Researcher: The target is gamma-glutamylcyclotransferase from Pseudoalteromonadaceae.

Target sequence: MSNKPHINFAFGSNLSTKRLFARLPQARCLGVAKLYQHRLTFNMLSTDGSAKCTIEPTSYRDDVVIGVLYGLDDEELAMLDAIEGERYDRVSIEVDSAQHGLIEAYCYIANTFIEDQLPFDWYVQHVLNGALEHTFPSEYVALIEAQTHVTDHFTERSEREWQLHRPLKKTKKA

Starting minibinder: SKKKKEKAEAALRLIKRMLKQMLENRENYSEEQVKLIKELQKILEEVVKADDLEIMEKYIKYFIEKLAGIQPKN

Predicted starting complex, target first:
């Protein structure tokens, strides 16, 4: 890994390389990895008032979060910290990469939670498109497809976020 | 804190690098986009000169939004 010493494990909207490269165009995609004994949830309270992804540990061996590894330099990591904001903590975790074996990576875990707010439709679409792009198992994709969401009524943001996607017919709405 | 300021400075250096590379490839952008990129460079210089963490963090978010809206003609 030439000048990309930091490895980030993305499990949310940054599964979409289009979304990640819009912000970090020189990041290096290193492929798919699994984080065992964790599950994906949509209960991080974003500063925009919506819910976004986090992960939580479980005691069950069959629980897995599937994500994508990105190689970053120091400046890209600092930018990702800024993008993720203060409601995530960057932590080190061990992930299982088919290409690279067990490796240590960073990920961003929520420190601020909400239980009665839904993610925006475009946010769930970013997660779904990323999972489809990297050919995640159909049962994992189905969990993302089943996630209820709400319309983002801030039109300018919604239009900007949707510009990154091809339309998908199967997003659910609350 | 001093760590937050160093991270903000690193993010601003990435933004500076991105804007420079966009101008080095200006044939991929419209005249209006090039004008915006140059204006962002001027704002970045002011943010760095201000040398204030709160201003840096505010404008990093501003730059992220503006850069996401600048797509090459491809």
């Amino acid at each position: 890994m030439s000048n990309k010493p930091h490895i980030n494990f993305a499990f949310g909207s940054n599964l979409s390389t289009k979304r990640l490269f819009a912000r970090l165009p020189q990041a290096r995609c290193l492929g798919v990895a699994k984080l065992y004994q964790h599950r994906l949830t949509f209960n991080m309270l974003s500063t925009d008032g919506s819910a976004k992804c986090t992960i939580e540990p479980t005691s069950y061996r069959d629980d897995v979060v599937i994500g994508v590894l990105y190689g970053l330099d120091d400046e890209e990591l600092a930018m990702l910290d800024a993008i993720e904001g203060e409601r995530y903590d960057r932590v080190s975790i061990e992930v299982d990469s088919a290409q690279h074996g067990l490796i240590e990576a960073y990920c961003y875990i929520a420190n601020t939670f909400i239980e009665d707010q839904l993610p925006f439709d475009w946010y769930v679409q970013h997660v779904l498109n990323g999972a489809l792009e990297h050919t995640f198992p159909s049962e994992y994709v189905a969990l993302i497809e089943a996630q209820t969401h709400v319309t983002d009524h801030f039109t300018e943001r919604s239009e900007r976020e949707w510009q990154l996607h091809r339309p998908l017919k199967k997003t659910k709405k609350a | 804190s001093k760590k937050k300021k160093e991270k903000a400075e690193a993010a601003l250096r990435l933004i500076k690098r991105m804007l420079k590379q966009m101008l080095e490839n200006r044939e991929n952008y419209s005249e209006e986009q090039v004008k915006l990129i140059k204006e962002l460079q001027k704002i970045l210089e002011e943010v760095v000169k201000a040398d204030d963490l709160e201003i840096m963090e505010k404008y990093i978010k501003y730059f992220i939004e503006k850069l996401a809206g600048i797509q090459p003609k491809n």

Modeller: All the structures and binding outcomes discussed here are predicted by a model, not measured.

Researcher: The first step changes the binder's leucine 67 to glutamine in helix 3, and glutamine 71 to arginine in the following loop. What happens?

Modeller: The pair ranks far higher and becomes the running best. Leu67 has no lasting partner, whereas Gln67 lies against target Arg23 and hydrogen-bonds to the backbone of Ala22 and Arg23, a natural role for an amide. Gln71 only grazes target Leu164, while Arg71 hydrogen-bonds to the Gln163 backbone. Binder Phe63 also gains contact with target Met79. Neither substitution can be credited separately.

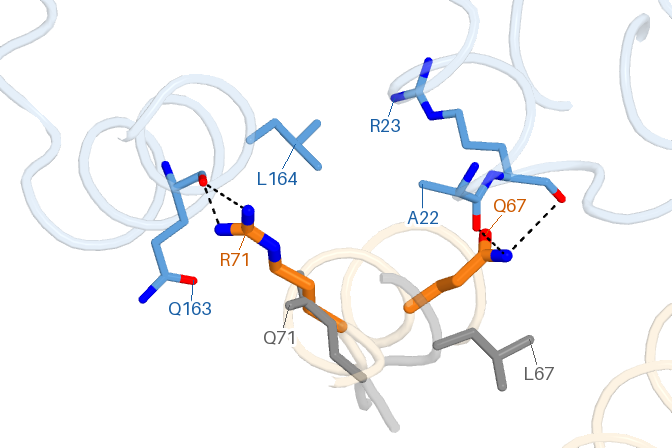
Leucine 67 to glutamine and glutamine 71 to arginine, with old side chains gray, new ones orange, and target Ala22, Arg23, Gln163 and Leu164 blue. Each close-up shows one of several predicted models, with close polar atoms joined by dashes; a bond that most other predictions lack is treated as absent in the text.

Researcher: What about arginine 71 to lysine?

Modeller: It is strongly disfavored by the calculation. Arg71 bonds to the target's Gln163 backbone, but the lysine variant has no reliable placement. Both residues are positive, so charge alone appears insufficient here.

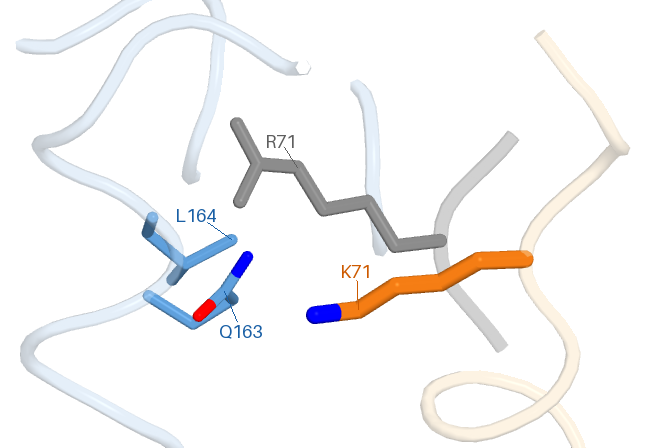
Arginine 71 to lysine, beside target Gln163 and Leu164.

Researcher: And arginine 13 to lysine, in helix 1?

Modeller: That ranks lower, so Arg13 stays. Lysine still rests against target Glu75 but loses the salt bridge. Arginine's longer reach and broader charged group probably suit that carboxylate better.

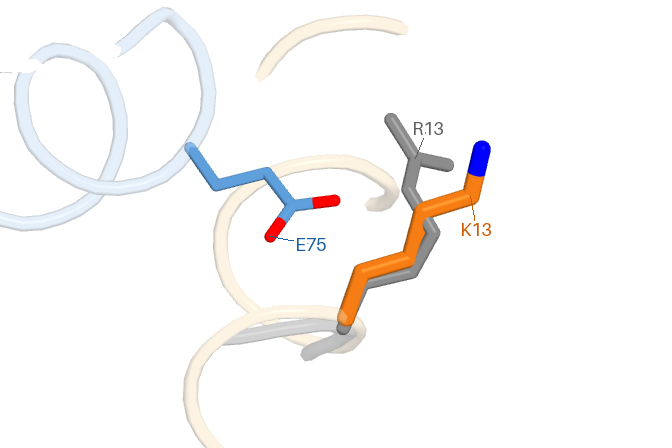
Arginine 13 to lysine, beside target Glu75.

Researcher: Next come serine 1 to methionine, at the binder's tip, and glutamine 67 to arginine.

Modeller: This design is predicted to bind much more weakly, and its position on the target is uncertain. Ser1 has no regular partner, while Gln67 bonds to the target backbone. Putting a positive charge beside target Arg23 is a plausible cause, though the two substitutions are not separated.

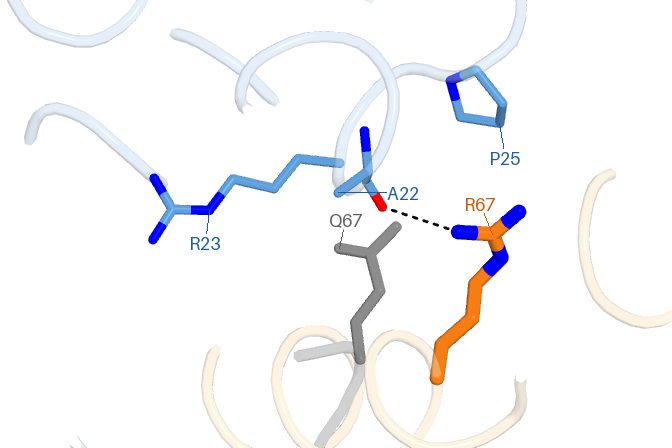
Glutamine 67 to arginine, near target Ala22, Arg23 and Pro25.

Researcher: How do arginine 71 to leucine and asparagine 74 to phenylalanine fare, both in the binder's tail?

Modeller: They are favored by the calculation, and both enter the running best. The bond to the target's Gln163 backbone disappears, leaving Leu71 brushing Gln163 and Leu164. Phe74 just reaches target Lys169, where Asn74 has no stable contact. Such faint contacts do not explain the gain.

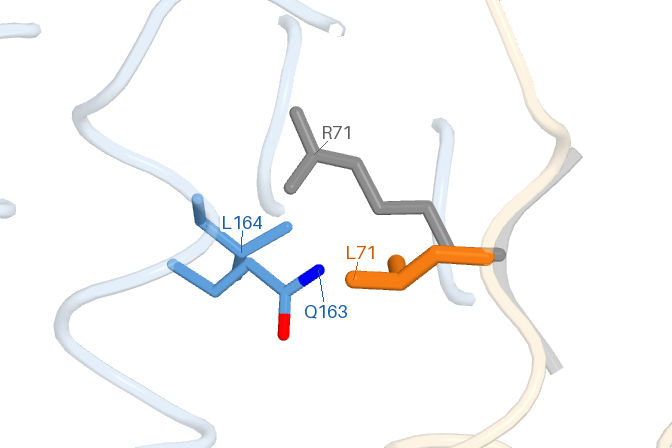
Arginine 71 to leucine, beside target Gln163 and Leu164.

Researcher: What follows from alanine 11 to histidine in helix 1, with proline 72 to valine in the tail?

Modeller: The design ranks far lower, with no dependable bound arrangement. Ala11 nestles against target Ala78 and Met79, where a histidine ring may not fit. Pro72 has no consistent target contact, but replacing it could alter the tail's shape, so either substitution might be responsible.

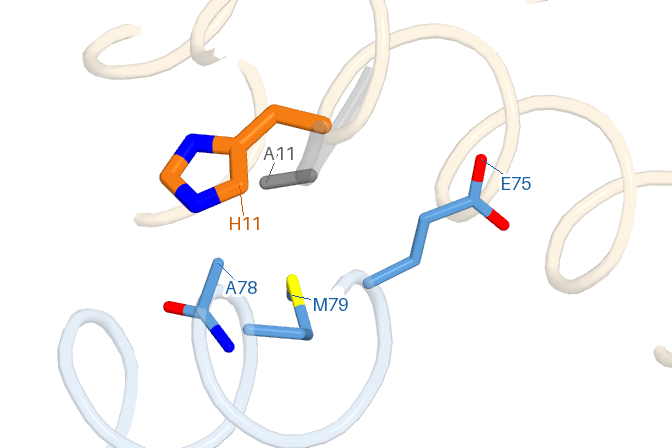
Alanine 11 to histidine, near target Glu75, Ala78 and Met79.

Researcher: And leucine 71 to asparagine alone?

Modeller: It is predicted to weaken binding greatly. Leucine's light contacts with target Gln163 and Leu164 vanish. Binder Phe63 also leaves target Met79, and binder Ala68 leaves target Arg160. Binder Arg17 gains a salt bridge to target Glu76 but approaches the target's positive Lys4. The short polar side chain may unsettle how neighboring helix 3 sits.

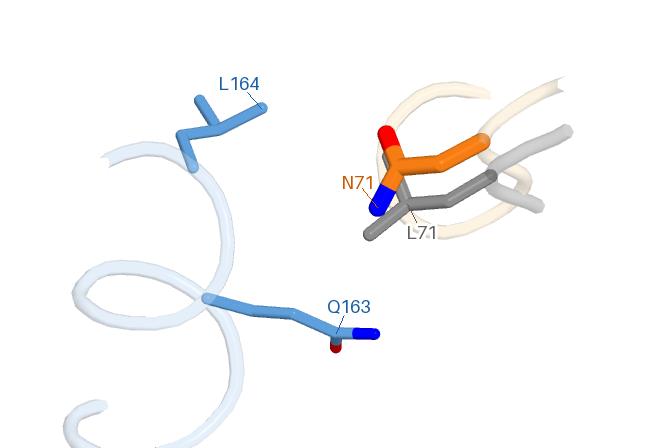
Leucine 71 to asparagine, beside target Gln163 and Leu164.

Researcher: This step pairs leucine 14 to tyrosine, in helix 1, with phenylalanine 63 to methionine, in helix 3.

Modeller: It ranks lower, and neither is kept. Tyr14 retains leucine's contacts with target Glu75, Glu76 and Met79, adding Leu24 and a hydrogen bond to the Arg23 backbone. Met63, however, loses phenylalanine's contact with target Met79, and binder Ala10 parts from target Glu75. New salt bridges, from binder Lys4 to target Glu86 and binder Arg17 to target Glu76, evidently do not compensate, and Arg17 again nears target Lys4.

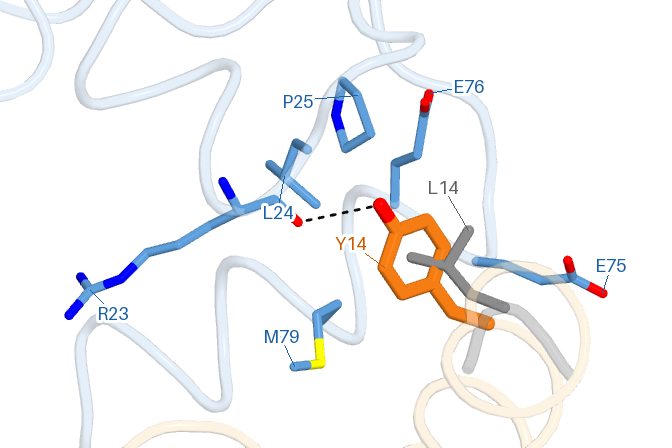
Leucine 14 to tyrosine, among target Arg23, Leu24, Glu75, Glu76 and Met79.

Researcher: What about arginine 13 to asparagine with arginine 17 to histidine, one turn apart in helix 1?

Modeller: The calculation strongly disfavors them and cannot place the binder with confidence. In the running best, both arginines form salt bridges with target Glu75, and Arg17 also pairs with Asp73. Shorter, largely uncharged replacements probably leave this acidic patch without partners.

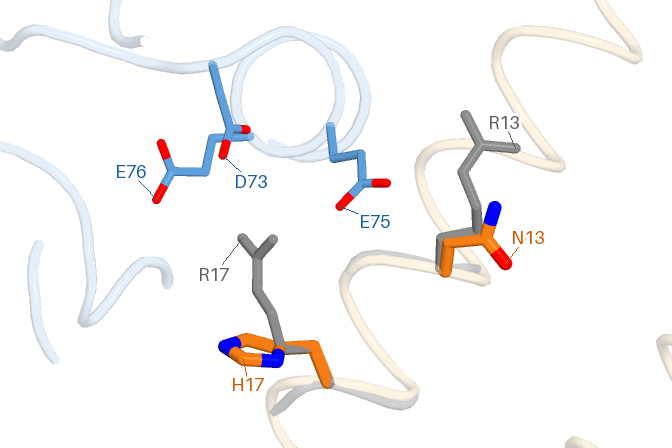
Arginine 13 to asparagine and arginine 17 to histidine, laid onto the earlier design's pose beside target Asp73, Glu75 and Glu76.

Researcher: And alanine 11 to methionine with leucine 71 to isoleucine?

Modeller: Much weaker binding is predicted, without a trustworthy pose. Methionine may crowd target Ala78 and Met79, as suspected for histidine. But isoleucine branches closer to the backbone than leucine, and position 71 is sensitive despite its slight contacts, so the cause remains open.

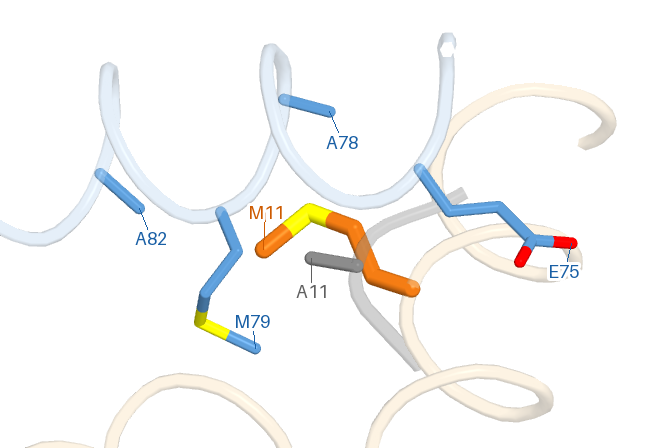
Alanine 11 to methionine, near target Glu75, Ala78, Met79 and Ala82.

Researcher: What does methionine 18 to aspartate do, further along helix 1?

Modeller: It ranks far lower, and no clear binding position emerges. Met18 leans on the nonpolar ring of target Pro25. Aspartate is short, charged and costly to remove from water, which likely makes it a poor partner for that surface.

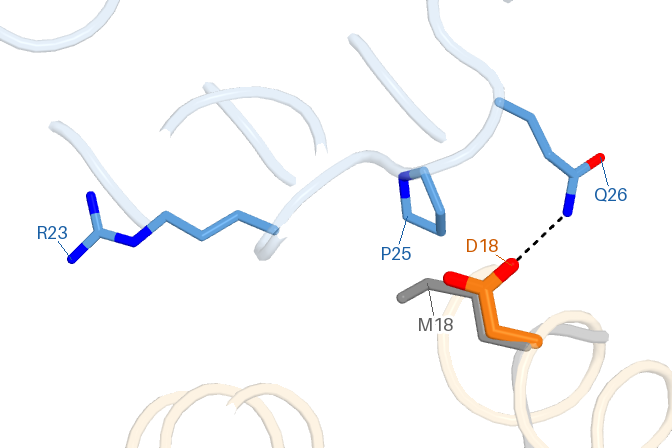
Methionine 18 to aspartate, near target Arg23, Pro25 and Gln26.

Researcher: How about isoleucine 64 to methionine, in helix 3?

Modeller: That is predicted to weaken binding sharply, leaving the complex uncertain. Ile64 sits against target Met79, Ala82 and Ile83. Methionine is also hydrophobic, so this patch seems to care about shape, perhaps preferring a stiff, branched side chain to a flexible one.

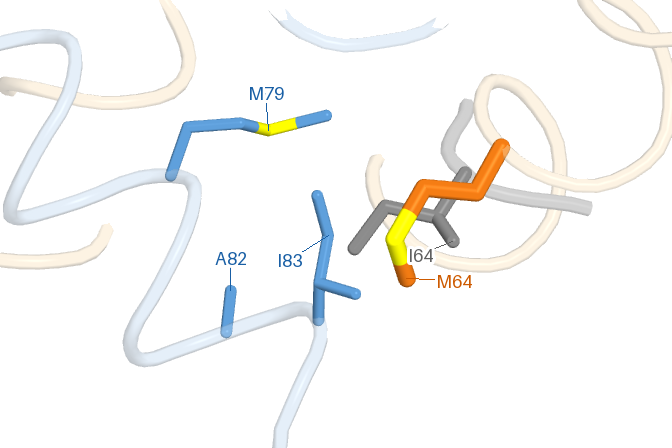
Isoleucine 64 to methionine, beside target Met79, Ala82 and Ile83.

Researcher: And isoleucine 64 to tryptophan, together with alanine 68 to aspartate one turn along?

Modeller: The pair is heavily disfavored by the calculation, again with no reliable placement. Tryptophan may be too bulky for isoleucine's hydrophobic patch. Ala68 touches target Arg160, so aspartate could in principle form a salt bridge, but its own effect cannot be read from this step.

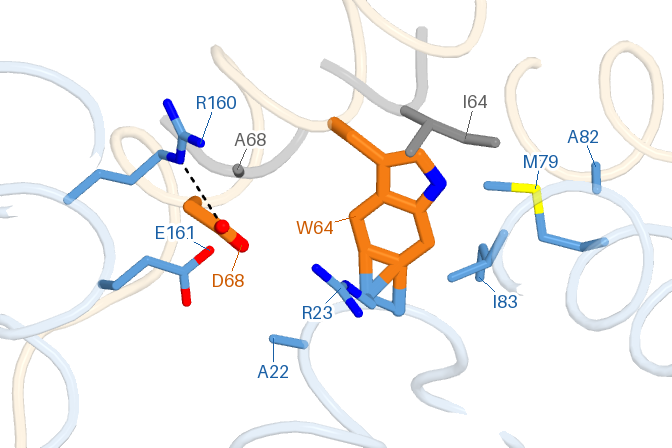
Isoleucine 64 to tryptophan and alanine 68 to aspartate, near target Arg23, Met79, Ala82, Ile83 and Arg160.

Researcher: Next are methionine 18 to valine and isoleucine 64 to valine.

Modeller: Together they rank far lower. Val18 still meets target Pro25, but Val64 only skims Arg23, Met79 and Ile83. Binder Gln67 loses its bond to the target's Arg23 backbone, and binder Ala68 loses target Arg160, although binder Gln21 and Leu71 settle against target Pro25 and Leu164, respectively. Valine may underfill the site at 64, but the change at 18 could contribute.

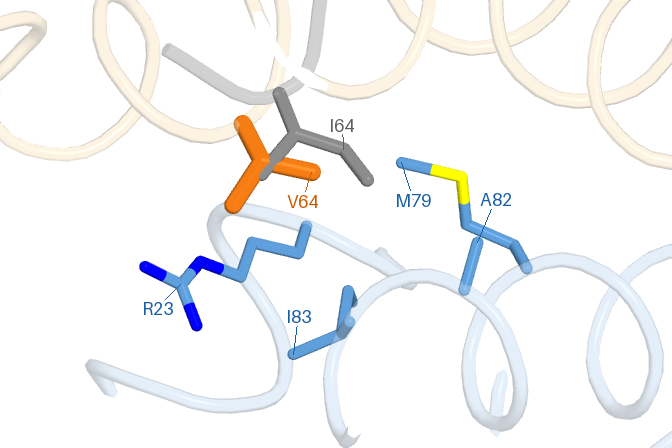
Isoleucine 64 to valine, near target Arg23, Met79, Ala82 and Ile83.

Researcher: What does phenylalanine 63 to methionine do by itself?

Modeller: The variant is predicted to bind far more weakly. Position 63 loses target Met79, and binder Gln67 loses its bond to the target's Ala22 backbone, despite added salt bridges to target Glu76 and Glu86. The aromatic ring probably helps seat helix 3. The milder decline when Tyr14 accompanies this substitution suggests that tyrosine offsets some of the cost.

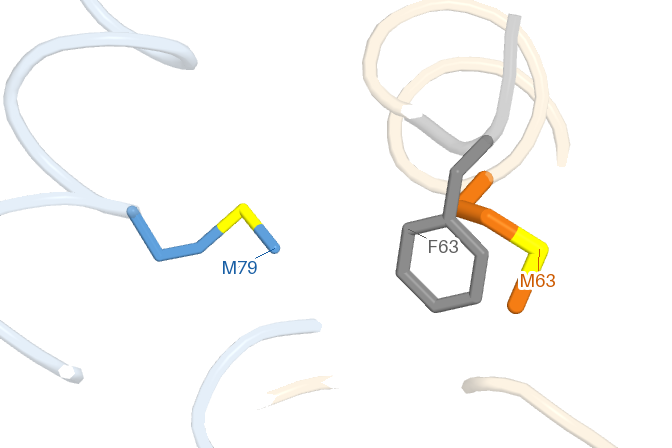
Phenylalanine 63 to methionine, beside target Met79.

Researcher: And leucine 14 to phenylalanine?

Modeller: It is predicted to strengthen binding and joins the running best. Phe14 keeps target Glu75, Glu76 and Met79 and also reaches Leu24, as tyrosine does. Binder Arg17 gains a salt bridge with target Glu76, while binder Gln67 loses its bond to the target's Arg23 backbone. An aromatic ring seems to fill this space more fully than leucine.

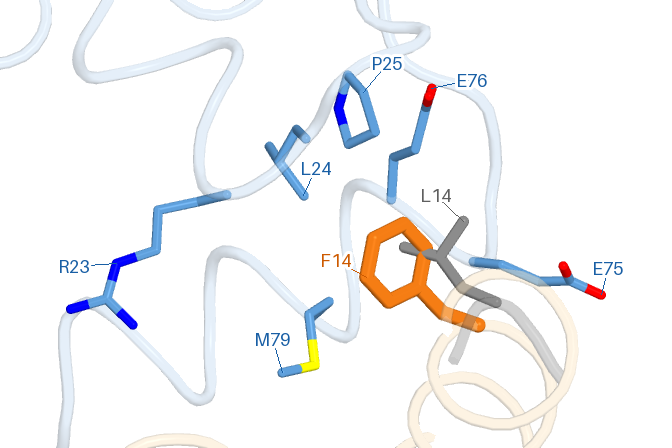
Leucine 14 to phenylalanine, among target Leu24, Glu75, Glu76 and Met79.

Researcher: What about isoleucine 70 to leucine and leucine 71 to arginine, in the tail?

Modeller: The ranking is about the same, so the running best stands. Neither residue at 70 engages the target steadily. Leu71, now resting against target Arg160, gives way to an arginine that touches target Leu168 and bonds to the Arg166 backbone. Binder Gln67 regains its bond to the target's Arg23 backbone, while binder Ala68 loses a backbone hydrogen bond to target Arg160. These exchanges may roughly cancel.

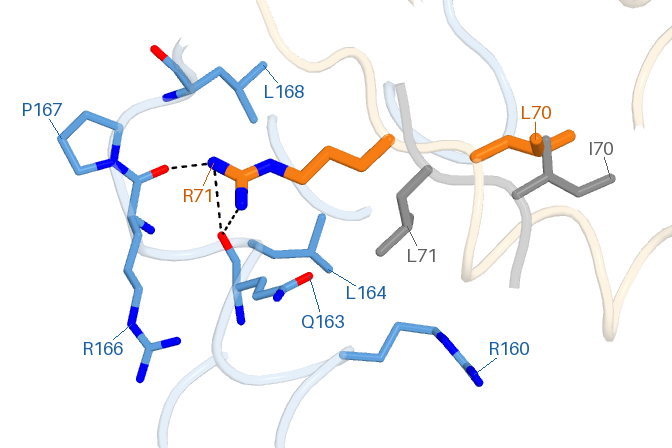
Isoleucine 70 to leucine and leucine 71 to arginine, near target Arg160, Arg166 and Leu168.

Researcher: And arginine 17 to lysine?

Modeller: Predicted binding is essentially unchanged, and Arg17 is retained. Arginine hydrogen-bonds to target Gln26 and forms salt bridges with Asp73, Glu75 and Glu76, whereas lysine keeps only the Glu75 bridge. A positive charge near the acidic patch may matter more here than each individual pairing.

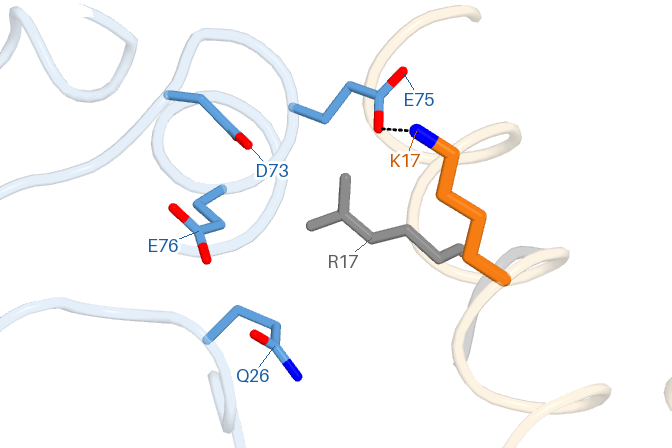
Arginine 17 to lysine, near target Gln26, Asp73, Glu75 and Glu76.

Researcher: Which design is best overall?

Modeller: The one carrying leucine 14 to phenylalanine, leucine 67 to glutamine, glutamine 71 to leucine and asparagine 74 to phenylalanine. It ranks far higher than the start, and its interface is predicted with confidence.

Final sequence: SKKKKEKAEAALRFIKRMLKQMLENRENYSEEQVKLIKELQKILEEVVKADDLEIMEKYIKYFIEKQAGILPKF

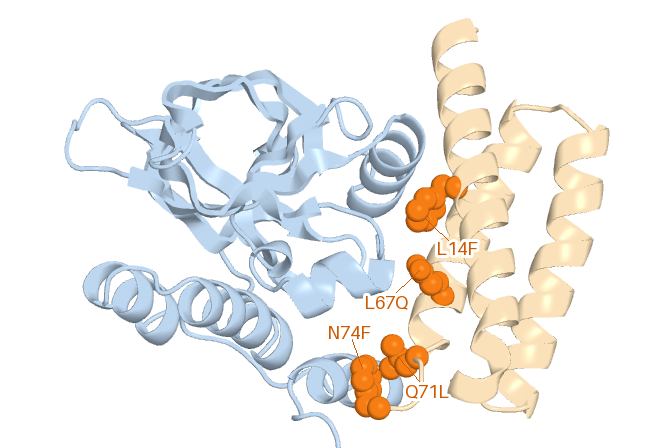
The whole final complex, with the target pale blue, the binder pale orange, and side chains that differ from the start as orange spheres.

Researcher: So what does this target want from a binder?

Modeller: The predictions favor a closely fitted hydrophobic cluster around target Met79, made by binder Ala11, Phe14, Ile15, Phe63 and Ile64. They prefer aromatic rings at 14 and 63 and isoleucine at 64, with nonpolar Met18 against target Pro25.

Beside that cluster, they favor positive side chains facing the target's Asp73, Glu75 and Glu76: arginine at binder position 13, and arginine or lysine at 17. Binder Lys7 also pairs with target Asp81, though no step tests it.

The favored design has Gln67 hydrogen-bonding to target Arg23, Ala68 and Leu71 meeting target Arg160, and Phe74 against target Gln163 and Leu168. The evidence for Gln67 and Phe74 comes only from paired substitutions. Position 71 appears to accept leucine or arginine.

The predictions argue against methionine at 63 or 64, aspartate at 18, lysine at 13, and lysine or asparagine at 71. Less certainly, because the changes come in pairs, they also disfavor larger residues at 11, valine or tryptophan at 64, arginine at 67, and removing both positive charges at 13 and 17.